The target was a sequence from subunit d 2 of the V-type proton ATPase of birds (Neognathae). Its site was a helical surface, largely aromatic and aliphatic, with some polar and charged residues.

Target sequence: MLGPFKESYLEAFYKFCEKQGGTTAEIMRPILEFEADRRAFIITINSFGTELSKDDREKLYPTCGKLYPEGLHLLANADDYEQVKCVADYYAVCNLIS

Starting minibinder, 91 residues: DDDEEEVEELVEIFLSAYEAGDLKDALAILALVVIKYGEQGRPEVALEALEKMKKRLKEAMKKRGSSSSSKSDKKIEEVIDVFMEFLEQAL

Here is the predicted structure of the unmutated complex.
């Protein structure tokens, strides 16, 4: 799973669980999607005050969560914690209306 | 040595979730173990942790008089086995 085209371990694990199907896929899908989104928030917040560019920040995000793709783009462009909170609040509202 | 303490902590958290009937939390801890150690390039530590969790789960099932008839218990065991299979591919 390592190399220039590697996906994150989380993404590989998500795909593995989906391939299993049945109970494993159904139970793990929301768990792993939530974990992926949680990581995107943490990566973003931890990147503040570092030399990590917004483009480099986005490359670190797992892509198997519910934020992908639009929510991740918004997070990549966040400049501070309040903008991250706005994304989190928007996503909570979107989940309620969908 | 530090891994052993860390693994034991995860085992206790897993069992606490299982005993509380929190199936989602118990399964999330299993996923955490796989990802944490797999990302460190140490799938063997994750395998050891899952083996301990499975052993402790079976012990807890016997103490409660539970048989394999519980859907939740069978689901947890199945997920552990599937995750161990995933980790073995990385060895």
């Amino acid at each position: 799973m390592l190399g220039p085209f590697k996906e994150s371990y989380l993404e590989a694990f998500y795909k593995f669980c989906e391939k299993q199907g049945g109970t494993t896929a159904e139970i793990m899908r929301p768990i792993l999607e939530f974990e992926a989104d949680r990581r995107a928030f943490i990566i973003t917040i931890n990147s503040f005050g570092t030399e990590l560019s917004k483009d480099d920040r986005e490359k670190l995000y797992p892509t198997c969560g519910k934020l992908y793709p639009e929510g991740l783009h918004l997070l990549a462009n966040a400049d501070d914690y309040e903008q991250v909170k706005c994304v989190a609040d928007y996503y909570a509202v979107c989940n309620l209306i969908s | 040595d530090d891994d052993e303490e860390e693994v034991e902590e995860l085992v206790e958290i897993f069992l606490s979730a299982y005993e509380a009937g929190d199936l989602k939390d118990a399964l999330a801890i299993l996923a955490l173990v796989v990802i944490k150690y797999g990302e460190q390039g140490r799938p063997e530590v994750a395998l050891e942790a899952l083996e301990k969790m499975k052993k402790r789960l079976k012990e807890a099932m016997k103490k409660r008089g539970s048989s394999s008839s519980s859907k939740s218990d069978k689901k947890i065991e199945e997920v552990i086995d599937v995750f161990m299979e995933f980790l073995e591919q990385a060895l």

All structures and binding outcomes were computed predictions, with no experimental measurements behind them.

Helix 2 of the starting binder contacted target Y9, L10, F13, I27, I31 and R39, while helix 4 contacted target Y9, A12, F13, F16, Q20, T23 and M28. Each new design was made from, and compared with, the best so far, called the working design. All mutations were in the binder.

The first design changed I to L at position 80, F to M at position 83 and A to F at position 90, all in helix 4. Of these, only F83 had steadily contacted the target, at F13 and M28. The prediction: a better binder. M83 kept those partners, F90 reached target Y9, and L80 made no lasting contact. Binder V79, V82 and E85 gained contacts with target M28, T24 and F16, respectively. A flexible methionine may have let the helix settle while the new ring added coverage, but the effects were not separated. All three mutations were carried forward.

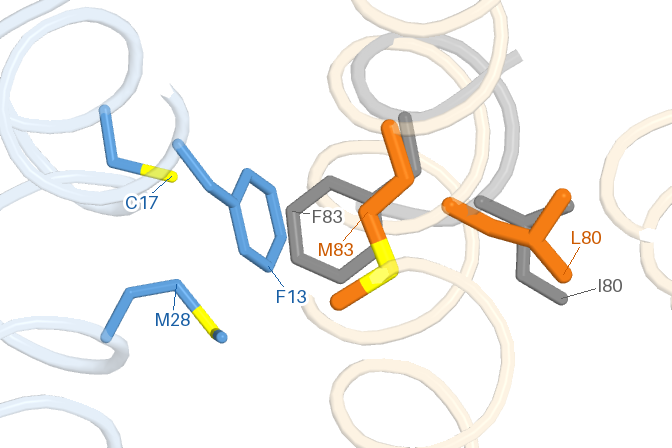
F to M at position 83 and I to L at position 80, with old side chains gray, new ones orange, and target F13, C17 and M28 blue. In every panel, a dashed line is a polar contact in that particular model; the text goes by what most predictions agree on, which may be fewer bonds.

The next mutation was I to L at position 35 in helix 2, where isoleucine lay against target L10 and F13. There was reason to expect stronger binding. Leucine retained both contacts and added target Y9, suggesting that branching farther from the backbone suited this hydrophobic patch. L35 entered the working design.

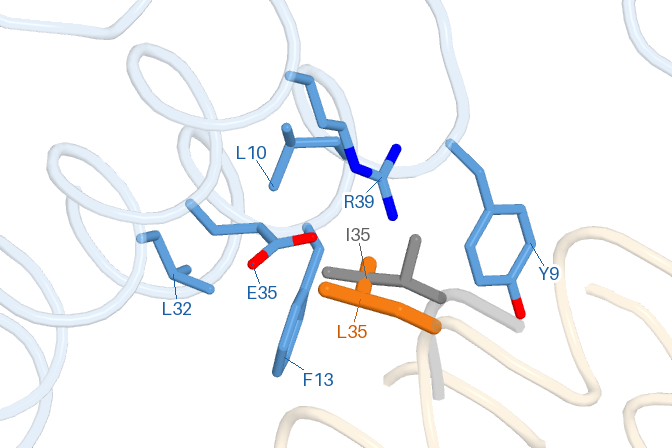
I to L at position 35, among target Y9, L10, F13, L32, E35 and R39.

L to I at position 35 was then combined with E to W at position 85 and F to L at position 86. Binder L35 had contacted target Y9, L10 and F13, E85 target F16, and F86 target Y9, A12, F13 and F16. This variant was predicted to bind less strongly and was dropped. The binder shifted: I35 added target R39, W85 only grazed target Q20, and L86 exchanged target Y9 and A12 for C17, T24 and M28. Losing the F86 ring may have allowed the slide, although reversing the earlier gain at position 35 could also have contributed.

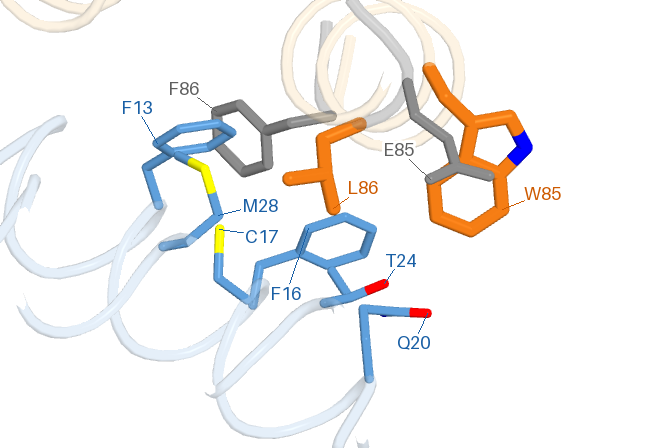
F to L at position 86 and E to W at position 85, with the old binder superposed on the new pose, near target F13, F16, Q20 and M28.

Another design carried E to V at position 39, V to M at position 79 and F to M at position 90. Binder E39 had formed a salt bridge with target R39 and, like F90, touched target Y9; V79 had rested on target T24 and M28. The mutant was expected to bind far less avidly than the working design. Both methionines kept their predecessors' partners, but V39 only brushed target Y9 and R39. The lost salt bridge was a plausible, though not isolated, cause.

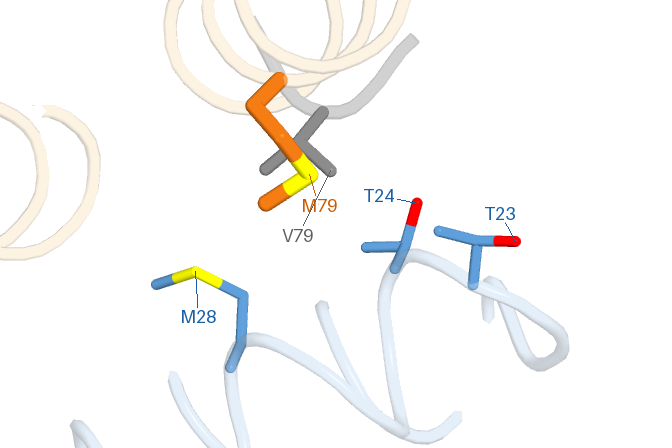
V to M at position 79, beside target T23, T24 and M28.

E to P at position 39 replaced that same partner of target Y9 and R39 on its own. The computed result: a worse binder. Proline still touched target Y9, and binder V34 gained a backbone hydrogen bond to that tyrosine, but the salt bridge was gone. This suggested that the charge pair mattered, though proline could also have strained helix 2.

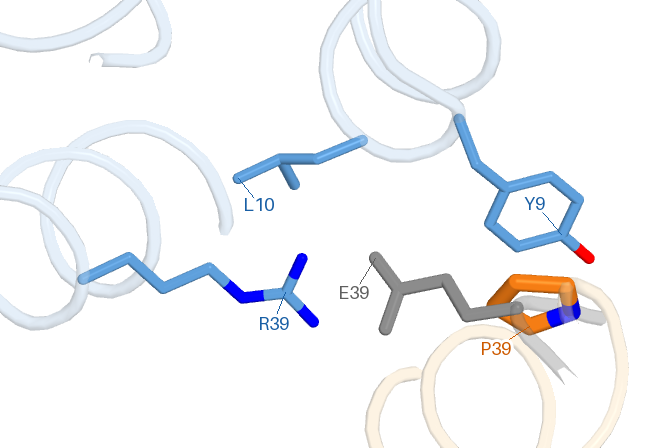
E to P at position 39, with target Y9, L10 and R39.

Next came G to I at position 41, V to L at position 79 and F to Y at position 90. G41 lay in a loop without steady target contact, V79 against target T24 and M28, and F90 against target Y9. There were grounds to expect much weaker binding. The contacts did not explain this, since I41 remained uninvolved, L79 added target I27 and Y90 stayed on target Y9. The loop may have needed glycine's flexibility, or position 79 a compact side chain.

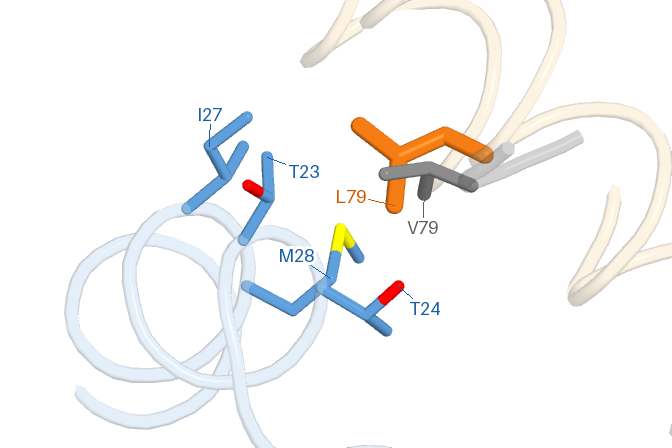
V to L at position 79, with target T23, T24, I27 and M28.

E to V at position 39 was also tried with E to W at position 78 and V to A at position 79. Binder E39 had engaged target Y9 and R39, E78 had skimmed target T23 and T24, and V79 had covered target T24 and M28. The variant was predicted to bind far less strongly. It could not be placed reliably on the target, so its contacts were unknown. Removing a salt bridge and hydrophobic bulk together may have loosened both helices.

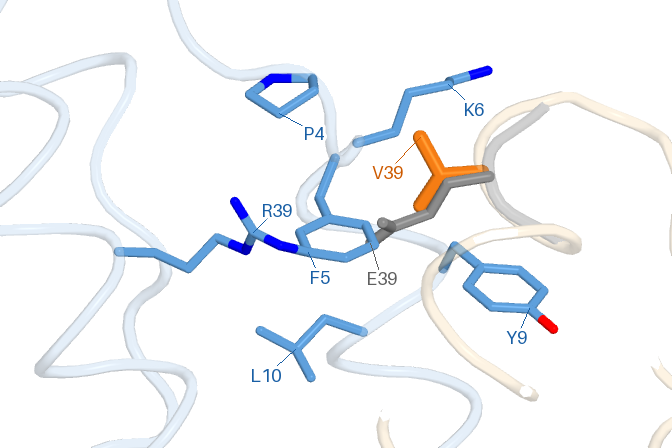
E to V at position 39, with target residues including Y9, L10 and R39.

A further design changed V to A at position 34, V to L at position 82 and F to I at position 86. Binder V34 had touched target F13, V82 target F16, Q20 and T24, and F86 target Y9, A12, F13 and F16. This mutant was predicted to bind much less avidly than the working design. The binder moved, leaving A34 only glancing off target Y9, L82 on target T24, I27 and M28, and I86 with the partners seen for L86. The recurring shift suggested that F86 helped set the binder's position, although it was never mutated alone.

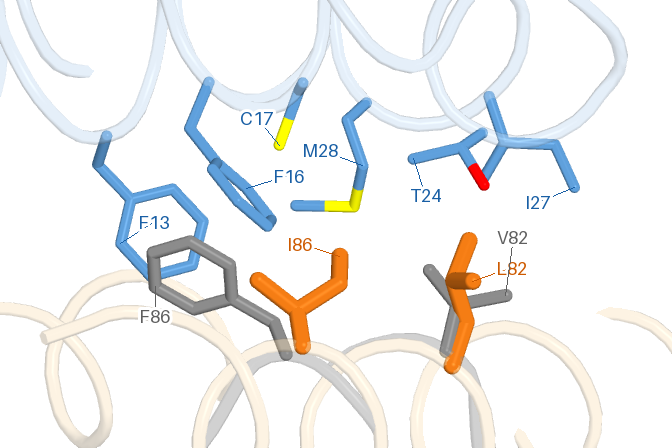
F to I at position 86 and V to L at position 82, with the old binder superposed on the new pose, near target F13, F16, T24 and M28.

E to I at position 85 replaced a glutamate lying against target F16. The modelled outcome: essentially no change in binding. Isoleucine scarcely reached that ring, and binder Q89 lost its contact with it, so the added hydrophobicity apparently found little to bury. E85 was retained.

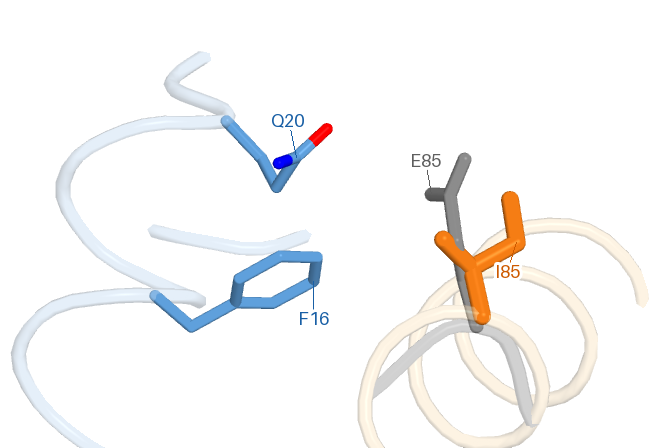
E to I at position 85, beside target F16 and Q20.

L to A at position 87 shortened a helix 4 residue that only grazed target Y9. There was reason to expect neither appreciably stronger nor weaker binding. Alanine made the same marginal contact, implying that the leucine contributed little to the interface. The working design stayed unchanged.

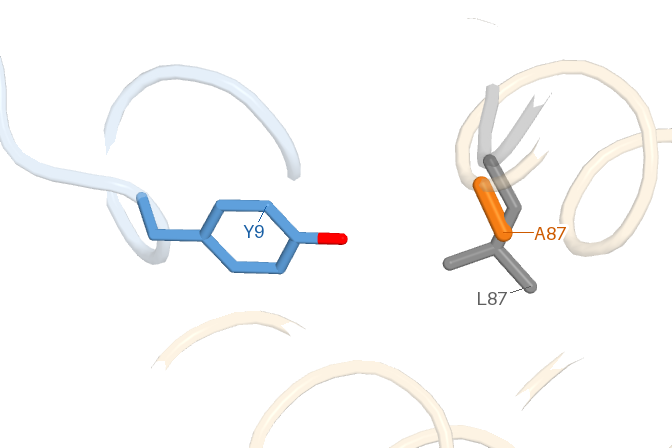
L to A at position 87, near target Y9.

Helix 2 then received L to H at position 27, A to G at position 31 and V to A at position 34. Binder L27 had contacted target I27 and V34 target F13, while A31 lightly touched target F13, M28, I31 and L32. The variant was expected to bind much less strongly. H27 and A34 kept their partners and G31 still brushed target F13 and M28, so the contacts explained little. Reduced hydrophobic bulk, or a helix destabilized by glycine, may have been responsible.

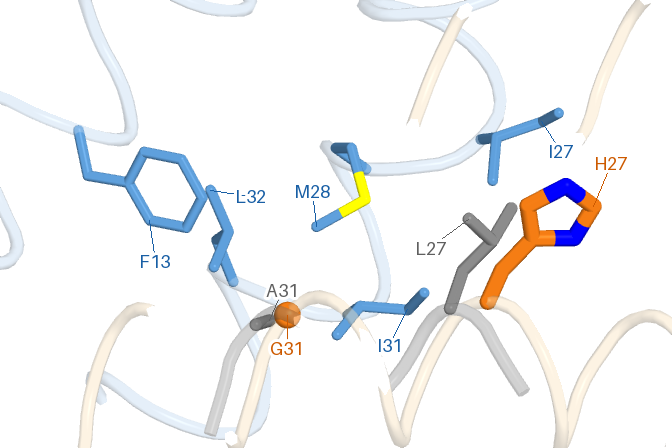
L to H at position 27 and A to G at position 31, with target F13, I27, M28, I31 and L32.

V to Y at position 34 enlarged a side chain resting on target F13. The mutant was expected to bind far less avidly than the working design. No dependable binding arrangement emerged, and the tyrosine ring was plausibly too large for the space beside the target's aromatic residues.

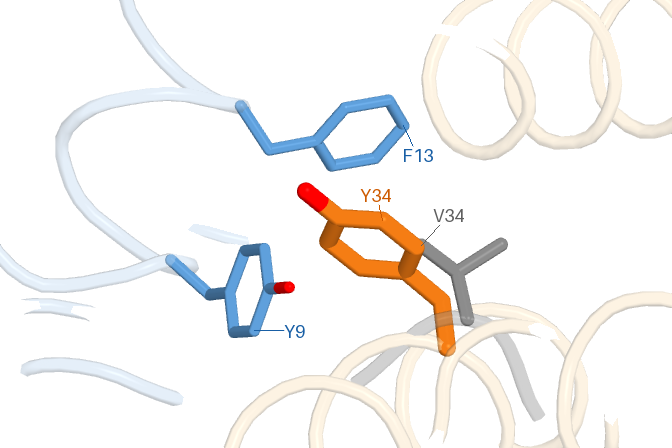
V to Y at position 34, beside target Y9 and F13.

E to D at position 85 shortened the acidic side chain next to target F16. The prediction: about the same binding. Aspartate preserved the contact but was not adopted. Together with the isoleucine result, this suggested that neither charge nor exact length mattered much here.

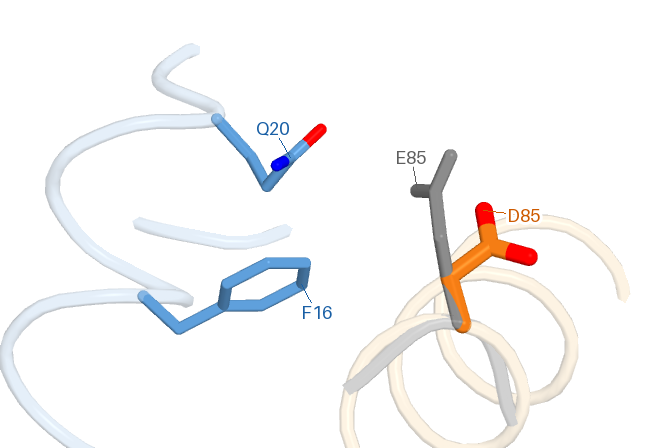
E to D at position 85, with target F16 and Q20.

L to A at position 35 trimmed the residue spanning target Y9, L10 and F13. There was reason to expect far weaker binding. Alanine lost that packing and made only a backbone hydrogen bond to target R39. Given the earlier preference for leucine over isoleucine, the patch appeared to require both hydrophobic volume and a suitable shape.

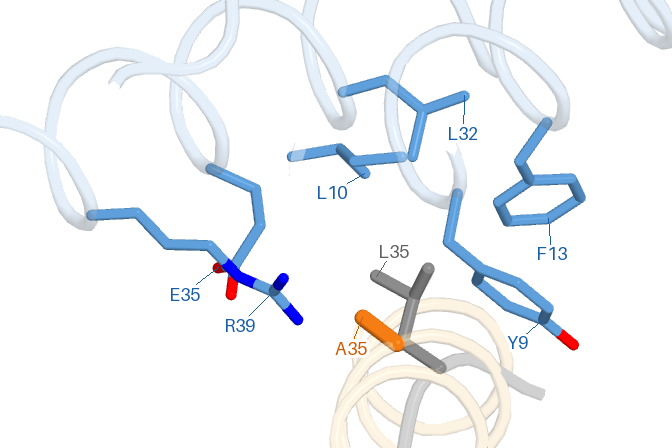
L to A at position 35, among target Y9, L10, F13, L32, E35 and R39.

G to L at position 38 added a side chain where helix 2 had scarcely touched target Y9. The variant was predicted to bind more strongly. Leucine settled against the tyrosine, and binder A31 and L32 gained contacts with target F13 and E35, respectively, although F86 lost target Y9. Leucine may have filled vacant space while also stabilizing the helix. L38 joined the working design.

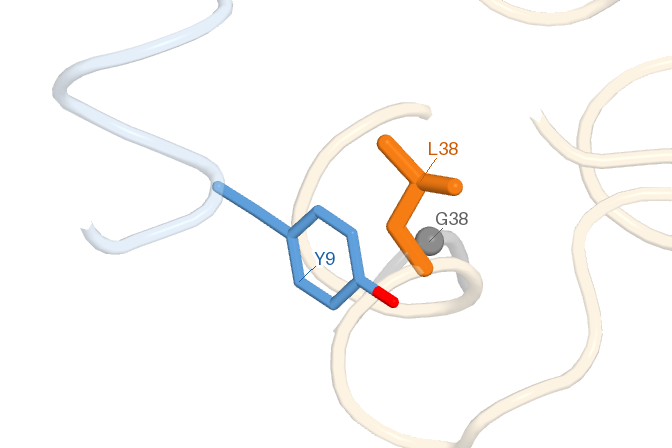
G to L at position 38, beside target Y9.

E to K at position 78 reversed a charge in light contact with target T23 and T24. The mutant was predicted to bind about as avidly as the working design. Lysine only skimmed target T24, and binder A28 lost contact with target I31. With neutral target neighbours, the sign of the charge seemed unimportant, and E78 remained.

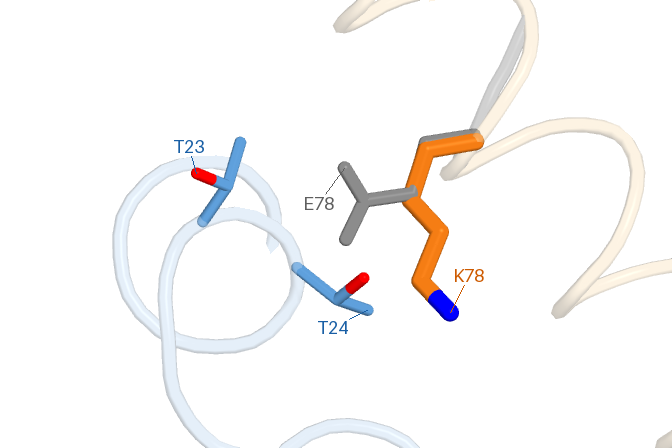
E to K at position 78, near target T23 and T24.

Q to N at position 89 shortened a helix 4 amide that just reached target F16. The computed outcome: no appreciable change in binding. Asparagine touched the ring just as lightly, consistent with a peripheral role, and was not kept.

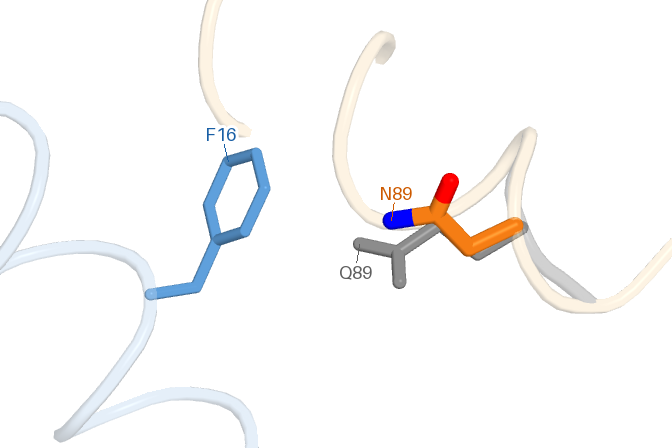
Q to N at position 89, near target F16.

M to R at position 83 replaced the methionine lying against target F13 and M28. There were grounds to expect much weaker binding. The binder had no reliable placement, probably because this nonpolar patch, which had accommodated phenylalanine and methionine, could not compensate for burying a charge.

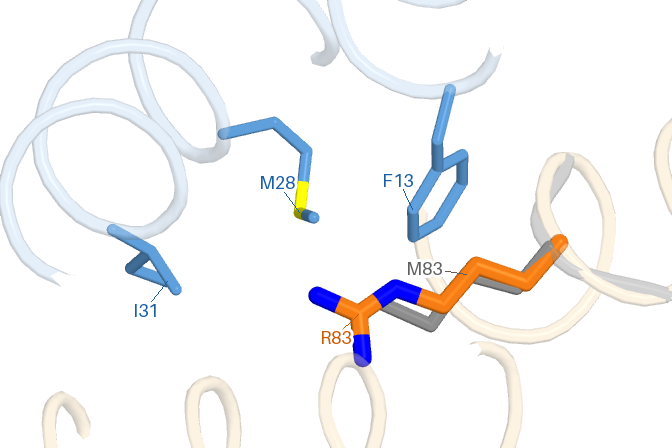
M to R at position 83, with target F13, M28 and I31.

The best design overall carried L35, L38, L80, M83 and F90. It was predicted to bind far better than the starting design, with a confidently modelled interface.

Final sequence: DDDEEEVEELVEIFLSAYEAGDLKDALAILALVVLKYLEQGRPEVALEALEKMKKRLKEAMKKRGSSSSSKSDKKIEEVLDVMMEFLEQFL

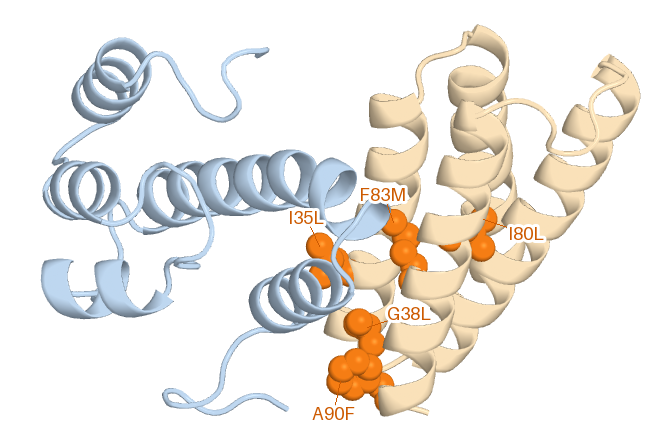
The final complex, with the target pale blue, the binder pale orange and side chains differing from the start as orange spheres.

The predictions favored two helices presenting closely fitted hydrophobic side chains to target Y9, L10, F13, F16 and M28. On binder helix 2, the clearest preferences were leucines at 35 and 38, a compact valine at 34, and glutamate at 39 to pair with target R39. On helix 4, they favored a nonpolar residue such as methionine at 83. Binder V79, V82, F86 and F90, like L27 and A31 on helix 2, also appeared worth keeping, though only on evidence from combined mutations. Positions 78, 85, 87 and 89 tolerated the substitutions tried without benefit. The predictions argued against a bulky ring at 34, a small residue at 35, proline at 39 and a charge at 83, and more tentatively against giving up the salt bridge or the aromatic ring at 86.